The site on this target, a peptidoglycan-binding protein from Gammaproteobacteria, posed the problem of covering a largely nonpolar strand surface while satisfying the backbone groups and charges around it. The binder was a 121-residue nanobody, numbered sequentially like the target rather than by an antibody scheme. All structures and binding outcomes below were computed, and none was measured.

Target sequence: MEGLIIDVPRGVTQIGALDVVTLNRGRRDGLLEGNVLAVIKTGETVRDRQTGEPLKIPDEAAGWLMVFRSYDRLSYGLVLKATRSLAVLDKVRNP

Starting nanobody: QVQLVESGGGLVQAGGSLRLSCAASGFTDDYDFVAWYRQAPGKEREWVAAILDSKKPTRYADSVKGRFTISRDNAKNTVYLQMNSLKPEDTAVYYCNVVDISDESSAHQYWGQGTQVTVSA

Folding the sequences together gives this model.
Amino acid sequence: MEGLIIDVPRGVTQIGALDVVTLNRGRRDGLLEGNVLAVIKTGETVRDRQTGEPLKIPDEAAGWLMVFRSYDRLSYGLVLKATRSLAVLDKVRNP
Amino acid sequence: QVQLVESGGGLVQAGGSLRLSCAASGFTDDYDFVAWYRQAPGKEREWVAAILDSKKPTRYADSVKGRFTISRDNAKNTVYLQMNSLKPEDTAVYYCNVVDISDESSAHQYWGQGTQVTVSA
């Protein structure tokens, strides 16, 4: 299962531990209350202007969250740990 | 061997109080996250409260906010749920949950066997 953070609290400059986020995955995707997910910041593919080669910037682990409410197609997660501020469009996946 | 043992459940009248305990053993370090969940007969498990720091409760489900207080005693490896102003709809088996995050690449989740709370009208 892979999904995205689609909403975060407004008025907060950094999203971290015990903040609530919304995910675009739910019960139909196998997410139940108590499920733990890894949060990943995906790296872009950029072009090396000297060689012309496409280069993948590595993905980085950014934290963990736990689903505490799950609907058919969306869920709410509690941030357990954040090593970087979490944001809309960050990837979530099974550990 | 990691073990979580809940205790303190029982029968109580509406308006009454109970304190649940979750004793943790088998960890070599402190856990990062502790939560309480509950499951009533015929219903899905629901989250109740969560704590990260032993000095201050950090998050509650709306249905228990203002009535329940989560706390932890790291010296005893024990988490508590103080439940006040109990209502019949609080009747459920209460489960302790620990998530141990040792680094960015690993997290381990543990559940206790539960303790029954019954609130009579």

The starting design, the initial running best, met the target with all three CDR loops and with framework residues Y37, E44, R45 and W47. Mutated positions always refer to the binder.

The first mutant combined R to H at position 59, I to T at 101 and E to M at 104. R59 in CDR2 had hydrogen-bonded to the backbone of target L18 and touched L78. In CDR3, I101 had lain against target W64 and K81, and E104 against T83. Predicted affinity fell sharply. No reliable complex emerged, and no single mutation could be blamed.

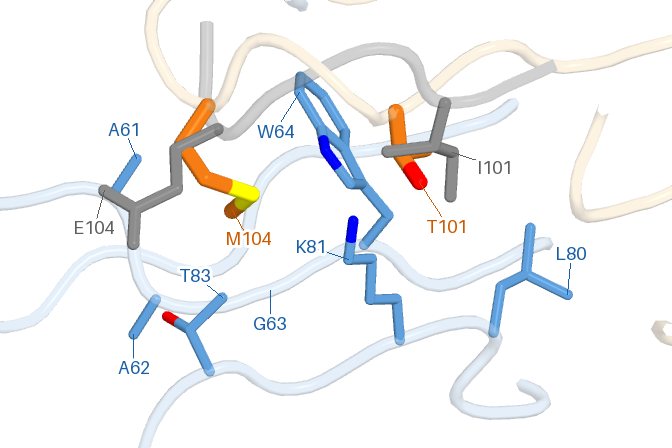
E to M at 104 and I to T at 101 near target W64, K81 and T83, with old side chains gray, new ones orange and target residues blue. In every panel, a dashed line is a polar contact in that particular model; the text counts only contacts that most of the models share.

Next, I to P at position 101 alone replaced the side chain resting on target W64 and K81. The mutant was predicted to be a far worse binder and could not be placed with confidence. Proline probably removed nonpolar contact while constraining the CDR3 backbone.

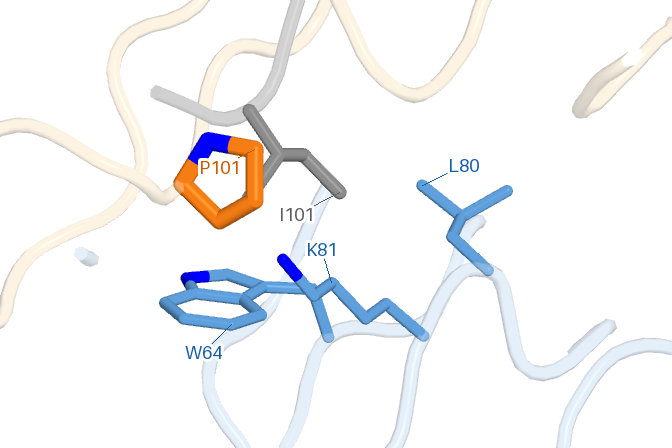
I to P at 101 beside target W64, L80 and K81.

Another CDR3 mutant carried I to Y at position 101, S to Y at 106, A to D at 107 and Q to N at 109. I101 and A107 had contacted target W64, S106 had grazed it, and Q109 had hydrogen-bonded to the backbone of target G34. Modelled affinity was greatly lowered, with no dependable pose. Charge beside the tryptophan or a shortened hydrogen-bonding side chain could have contributed.

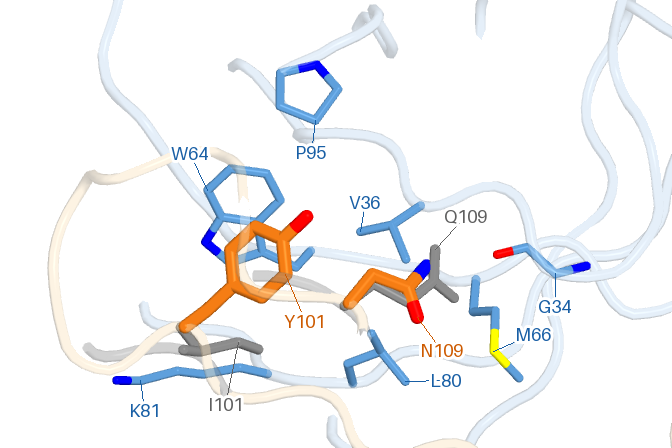
I to Y at 101 and Q to N at 109, laid onto the earlier pose near target G34, W64 and K81.

The fourth mutant had L to N at position 52, S to I at 102, E to V at 104 and S to Y at 105. L52 had touched target A17 and L18, and E104 target T83, while S105 had brushed W64 and S102 had lacked a steady partner. This sequence was predicted to bind more tightly and became the running best. V104 reached target A61, N52 and Y105 made only light contacts, and I102 stayed free. Valine may have suited the small nonpolar alanine, although its effect was not isolated.

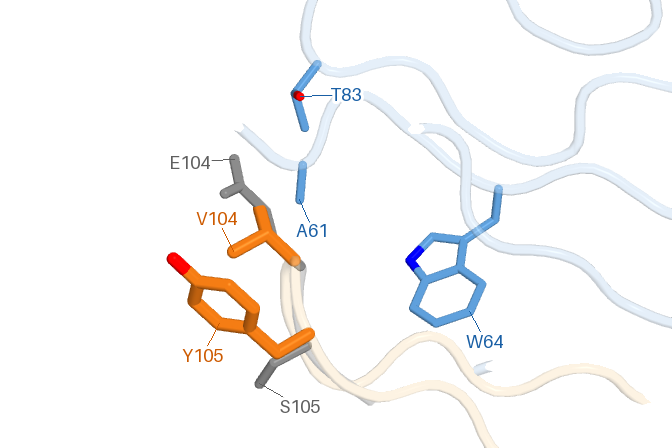
E to V at 104 and S to Y at 105 near target A61, W64 and T83.

D to L at position 32, N to D at 52, P to L at 57 and A to G at 107 followed. D32 had held no steady contact, N52 and P57 had skimmed target L18, and A107 had rested on target W64. The mutant was expected to bind much less tightly and gave no trustworthy pose. Loss of the alanine methyl group was one possible cause.

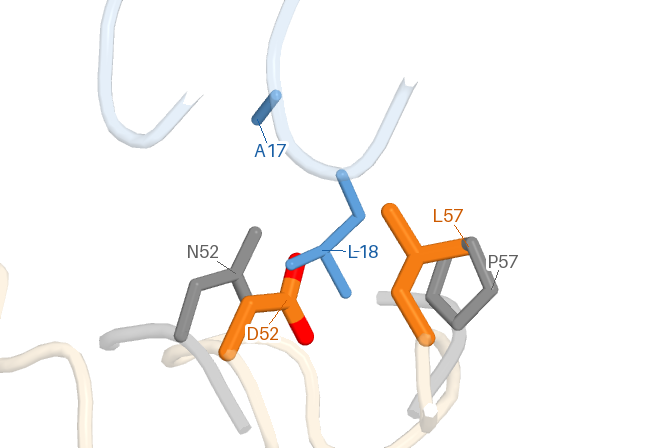
P to L at 57 and N to D at 52 beside target A17 and L18.

S to E at position 106 changed a residue at the fringe of target W64. The computed interaction was favoured, and the mutation was carried forward. E106 itself remained peripheral, but binder K56 gained contact with target A17, and V104 with target T83. The benefit was therefore probably indirect.

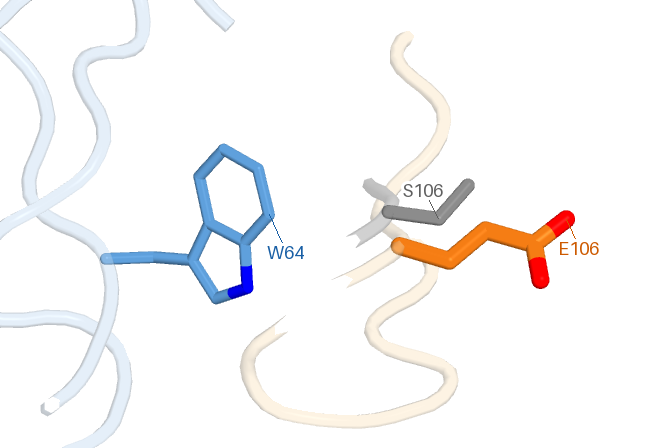
S to E at 106 beside target W64.

The next mutant combined V to L at position 99, D to R at 103 and Y to F at 105. In the running best, V99 touched target L80, the D103 backbone hydrogen-bonded to target W64, and Y105 lay on target A61. Predicted affinity dropped steeply, and no credible pose remained. Crowding at 99 or the charge reversal at 103 might have disturbed CDR3.

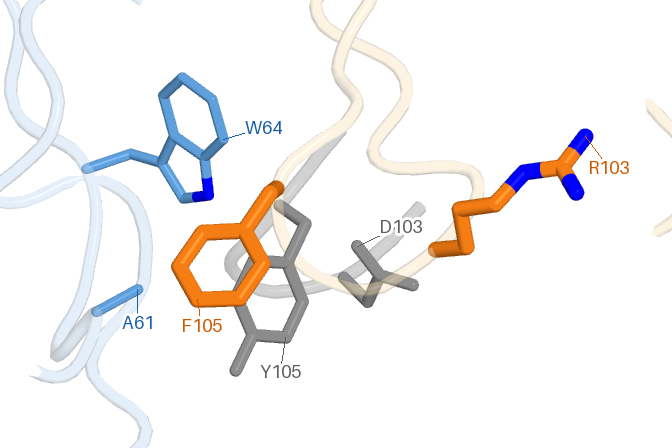
Y to F at 105 and D to R at 103 near target A61 and W64.

A to Y at position 35 was then joined with R to Q at 59 and V to L at 99. A35 had grazed target M66, R59 had bonded to target L18, and V99 had met target L80. This was a far worse binder in the prediction, with uncertain placement. Tyrosine may have been too bulky, and glutamine too short to replace arginine.

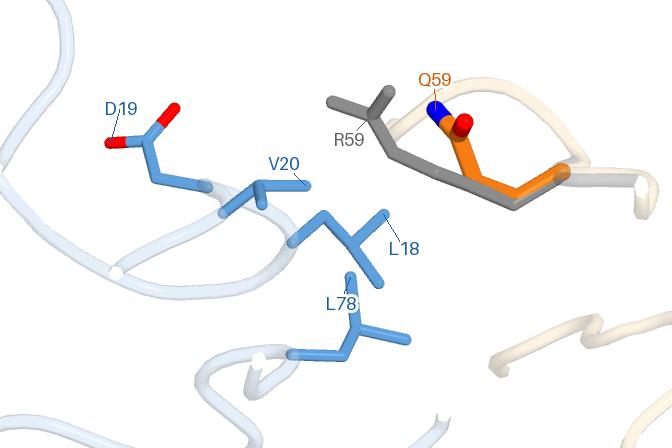
R to Q at 59, laid onto the earlier pose near target L18, V20 and L78.

F to H at position 33 accompanied R to N at 59, V to L at 99 and D to N at 103. F33 in CDR1 had covered target L18, M66 and L80, while the others had engaged target L18, L80 and W64, respectively. Computed affinity was much reduced, and the pose was unresolved. Polar histidine plausibly suited that hydrophobic patch poorly. Leucine at 99 had now appeared in three losing mutants, though never alone.

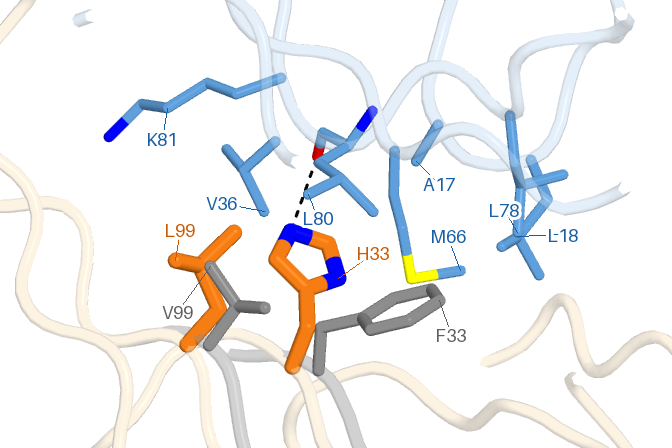
F to H at 33 and V to L at 99 among target L18, V36, M66 and L80.

The tenth mutant carried Y to D at position 31, F to V at 33 and P to L at 57. Y31 had lacked a steady contact, F33 had spanned target L18, M66 and L80, and P57 had only brushed L18. The sequence was modelled as binding more tightly and became the running best. V33 kept target L18 and L80, L57 lay against A17 and L18, and D31 lightly met K81. Binder K55 replaced K56 on target A17, and V99 gained target V36. Better nonpolar fit around L18 was a likely explanation, but the three mutations shared the credit.

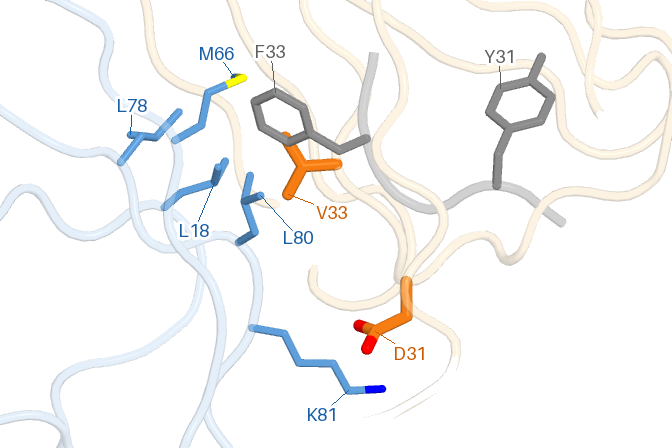
F to V at 33 and Y to D at 31 near target L18, M66, L80 and K81.

N to P at position 52, L to F at 57, V to T at 104 and E to V at 106 came next. N52 and L57 had contacted target L18, V104 had touched A61 and T83, and E106 had skirted W64. The mutant was predicted to bind far less tightly, and no firm pose was found. Altering both loops together left the cause open.

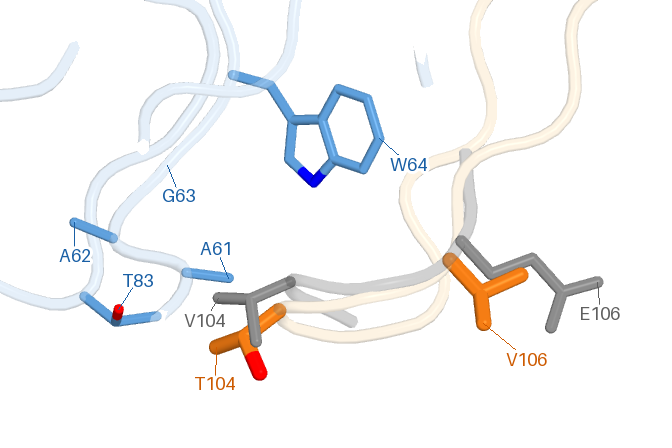
V to T at 104 and E to V at 106 near target A61, W64 and T83.

R to F at position 59 replaced only the arginine, which by then touched target V20 and L78 besides bonding to the L18 backbone. The modelled interaction was strongly disfavoured. F59 settled against target M66, F68 and L78 in a shifted pose. Binder W47 and A50 gained contacts, but V33 lost target L18, and Y37 lost target E33 and G34. The arginine hydrogen bond had probably helped to orient the binder.

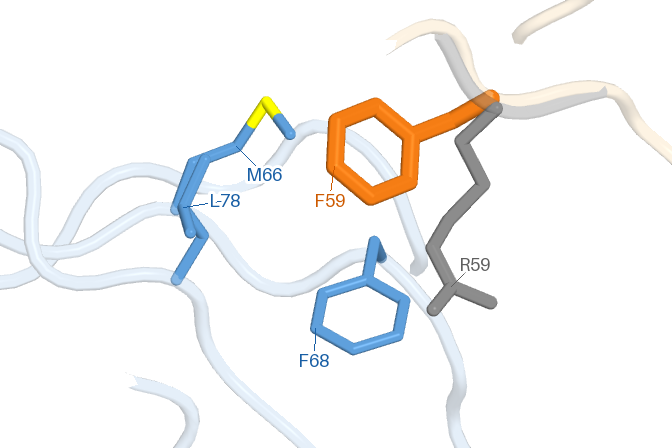
R to F at 59 near target M66, F68 and L78, with the old binder laid onto the new pose.

D to H at position 31, L to F at 57 and D to N at 103 altered residues that had met target K81 lightly, A17 and L18, and W64, respectively. Predicted affinity fell markedly. N103 kept its backbone bond, but H31 had no steady partner and F57 retained only L18. Binder K55 also left target A17, and W47 lost its backbone bond to target E33. The rigid ring may have fitted this edge less well than leucine.

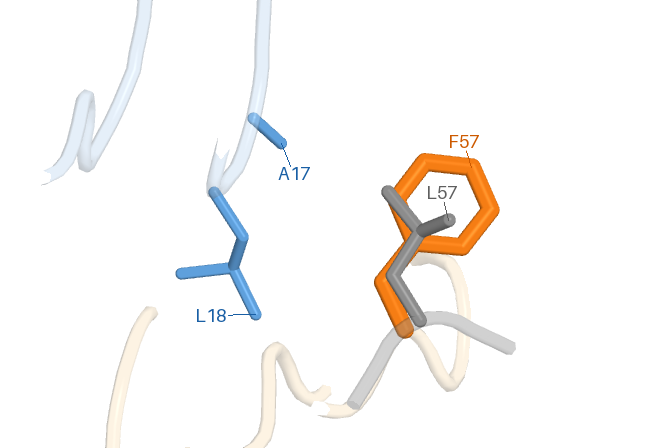
L to F at 57 beside target A17 and L18.

A to P at position 50 changed a CDR2 residue in marginal contact with target L18 and L78. The result was a much poorer predicted binder. P50 pressed on L78, but binder V33 and N52 lost target L18, and K55 lost A17. Proline, lacking a backbone NH, probably distorted the base of the loop.

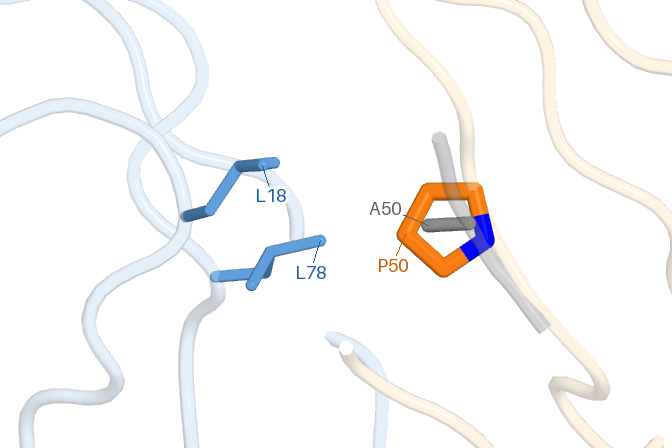
A to P at 50 beside target L18 and L78.

A to P at position 107 replaced the alanine on target W64. Computed affinity was substantially lowered. P107 touched target V36, W64 and P95, and binder R59 added contact with target L18. However, I101 lost target L80, V104 lost T83, and the D103 backbone bond to W64 disappeared. The local gain apparently came at the cost of the CDR3 conformation.

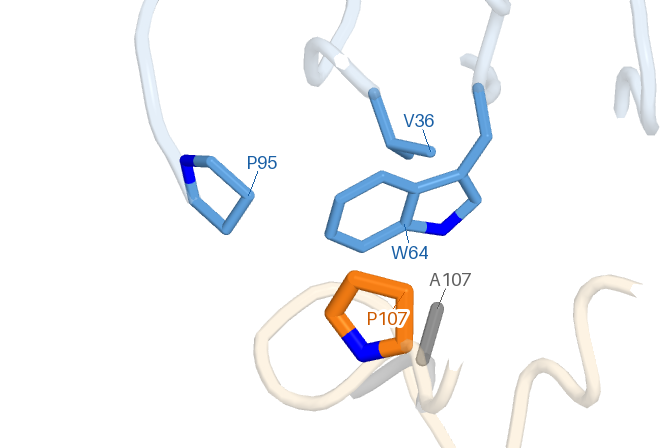
A to P at 107 near target V36, W64 and P95.

R to V at position 59 removed the side chain that had bonded to target L18 and touched V20 and L78. This sequence was predicted to bind more loosely, though the loss was smaller than with phenylalanine. V59 contacted L18 and L78 without the hydrogen bond, and binder V33 lost L18. Nonpolar contact seemed to replace only part of what arginine supplied.

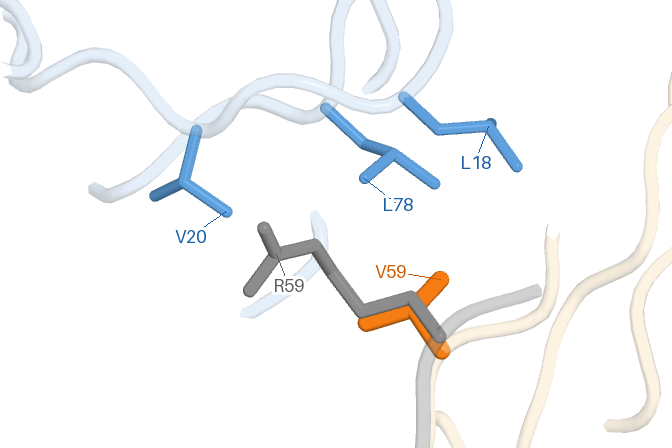
R to V at 59 near target L18, V20 and L78.

Another mutant combined K to H at position 55, I to Y at 101 and V to Y at 104. K55 had touched target A17, I101 target W64, L80 and K81, and V104 target A61 and T83. It was expected to bind much less tightly. Y101 kept all three partners, but H55 disengaged, Y104 held only A61, and the D103 backbone bond was lost. Two large rings may have displaced CDR3.

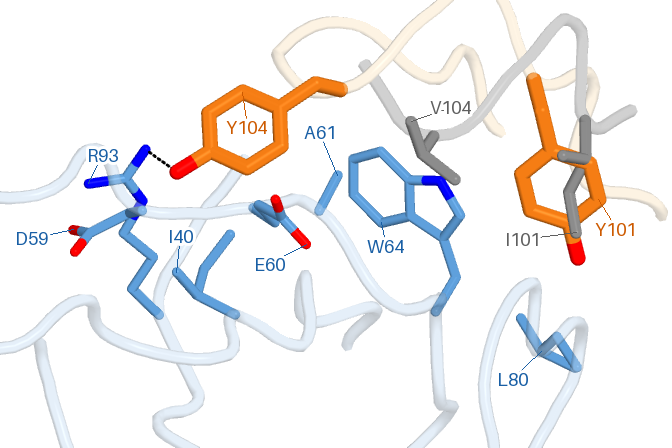
V to Y at 104 and I to Y at 101 near target A61, W64 and L80.

N to V at position 52, R to E at 59, V to I at 99 and A to G at 107 were tested together. N52 and R59 had engaged target L18, V99 target V36 and L80, and A107 target W64. The predicted interaction was heavily disfavoured, with no reliable pose. Among several possible causes, glutamate could not donate the arginine's hydrogen bond.

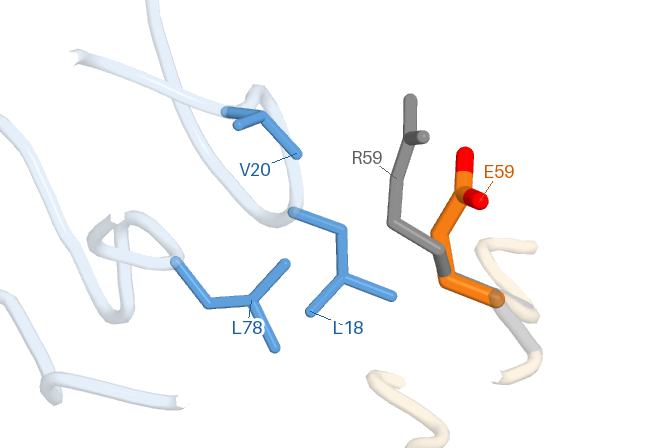
R to E at 59, laid onto the earlier pose near target L18, V20 and L78.

A to L at position 35, T to I at 58, R to L at 59 and D to N at 103 followed. A35 had grazed target M66 and T58 target L18, while R59 and D103 had bonded to target L18 and W64. Predicted affinity declined sharply. In a shifted pose, L35 met target G34 and M66, L59 moved to F68, I58 had no steady contact, and N103 kept its bond. Despite gains elsewhere, binder V33 lost target L18, and Y37 lost E33 and M66. The resemblance to the F59 mutant again suggested an orienting role for arginine.

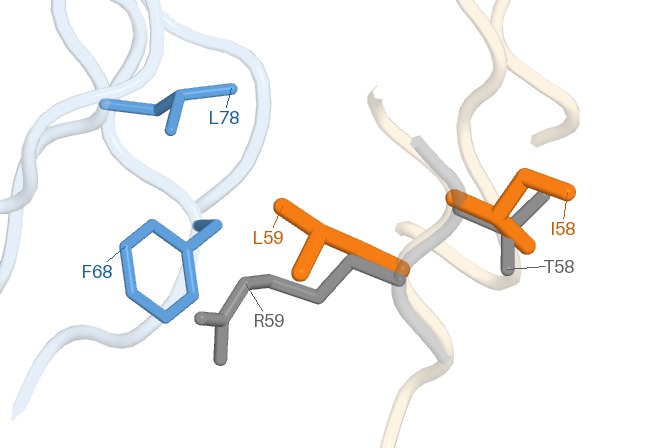
R to L at 59 and T to I at 58 near target F68 and L78, with the old binder laid onto the new pose.

The tenth mutant, which included the mutations of the fourth and sixth, was the best overall. It had a confidently modelled interface and was predicted to bind far better than the starting design.

Final nanobody: QVQLVESGGGLVQAGGSLRLSCAASGFTDDDDVVAWYRQAPGKEREWVAAINDSKKLTRYADSVKGRFTISRDNAKNTVYLQMNSLKPEDTAVYYCNVVDIIDVYEAHQYWGQGTQVTVSA

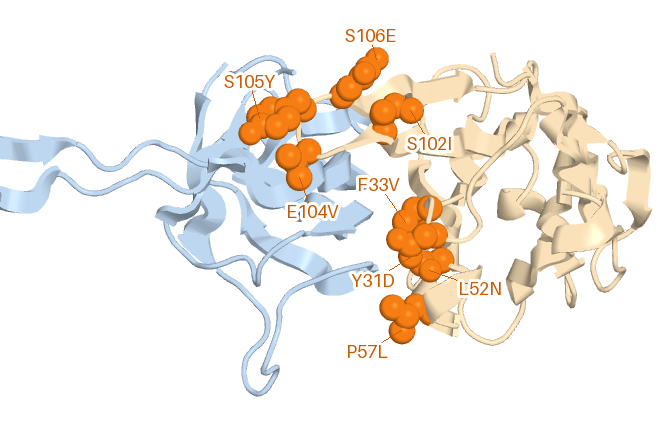
The final complex, with the target pale blue, the binder pale orange and side chains differing from the start shown as orange spheres.

The predictions favoured aliphatic side chains on this target's nonpolar surface: binder V33 and L57 around target L18, V99 on V36 and L80, I101 and A107 on W64, and V104 on A61 and T83. Much of that evidence came from combined mutations. Among polar contacts, arginine at 59 had the clearest support, since every mutant replacing it fared worse. The best design also kept the peripheral E106, the D103 backbone bond to target W64, the Q109 bond to target G34, and the unmutated framework contacts, including the E44 salt bridge to target R27 and the bonds from R45 and W47 to target E33. The predictions argued against proline at 50, 101 or 107, less directly against larger side chains at 35 and 99 or rings at 57 and 104, and against any local gain in contact that displaced the binder from target L18 or W64.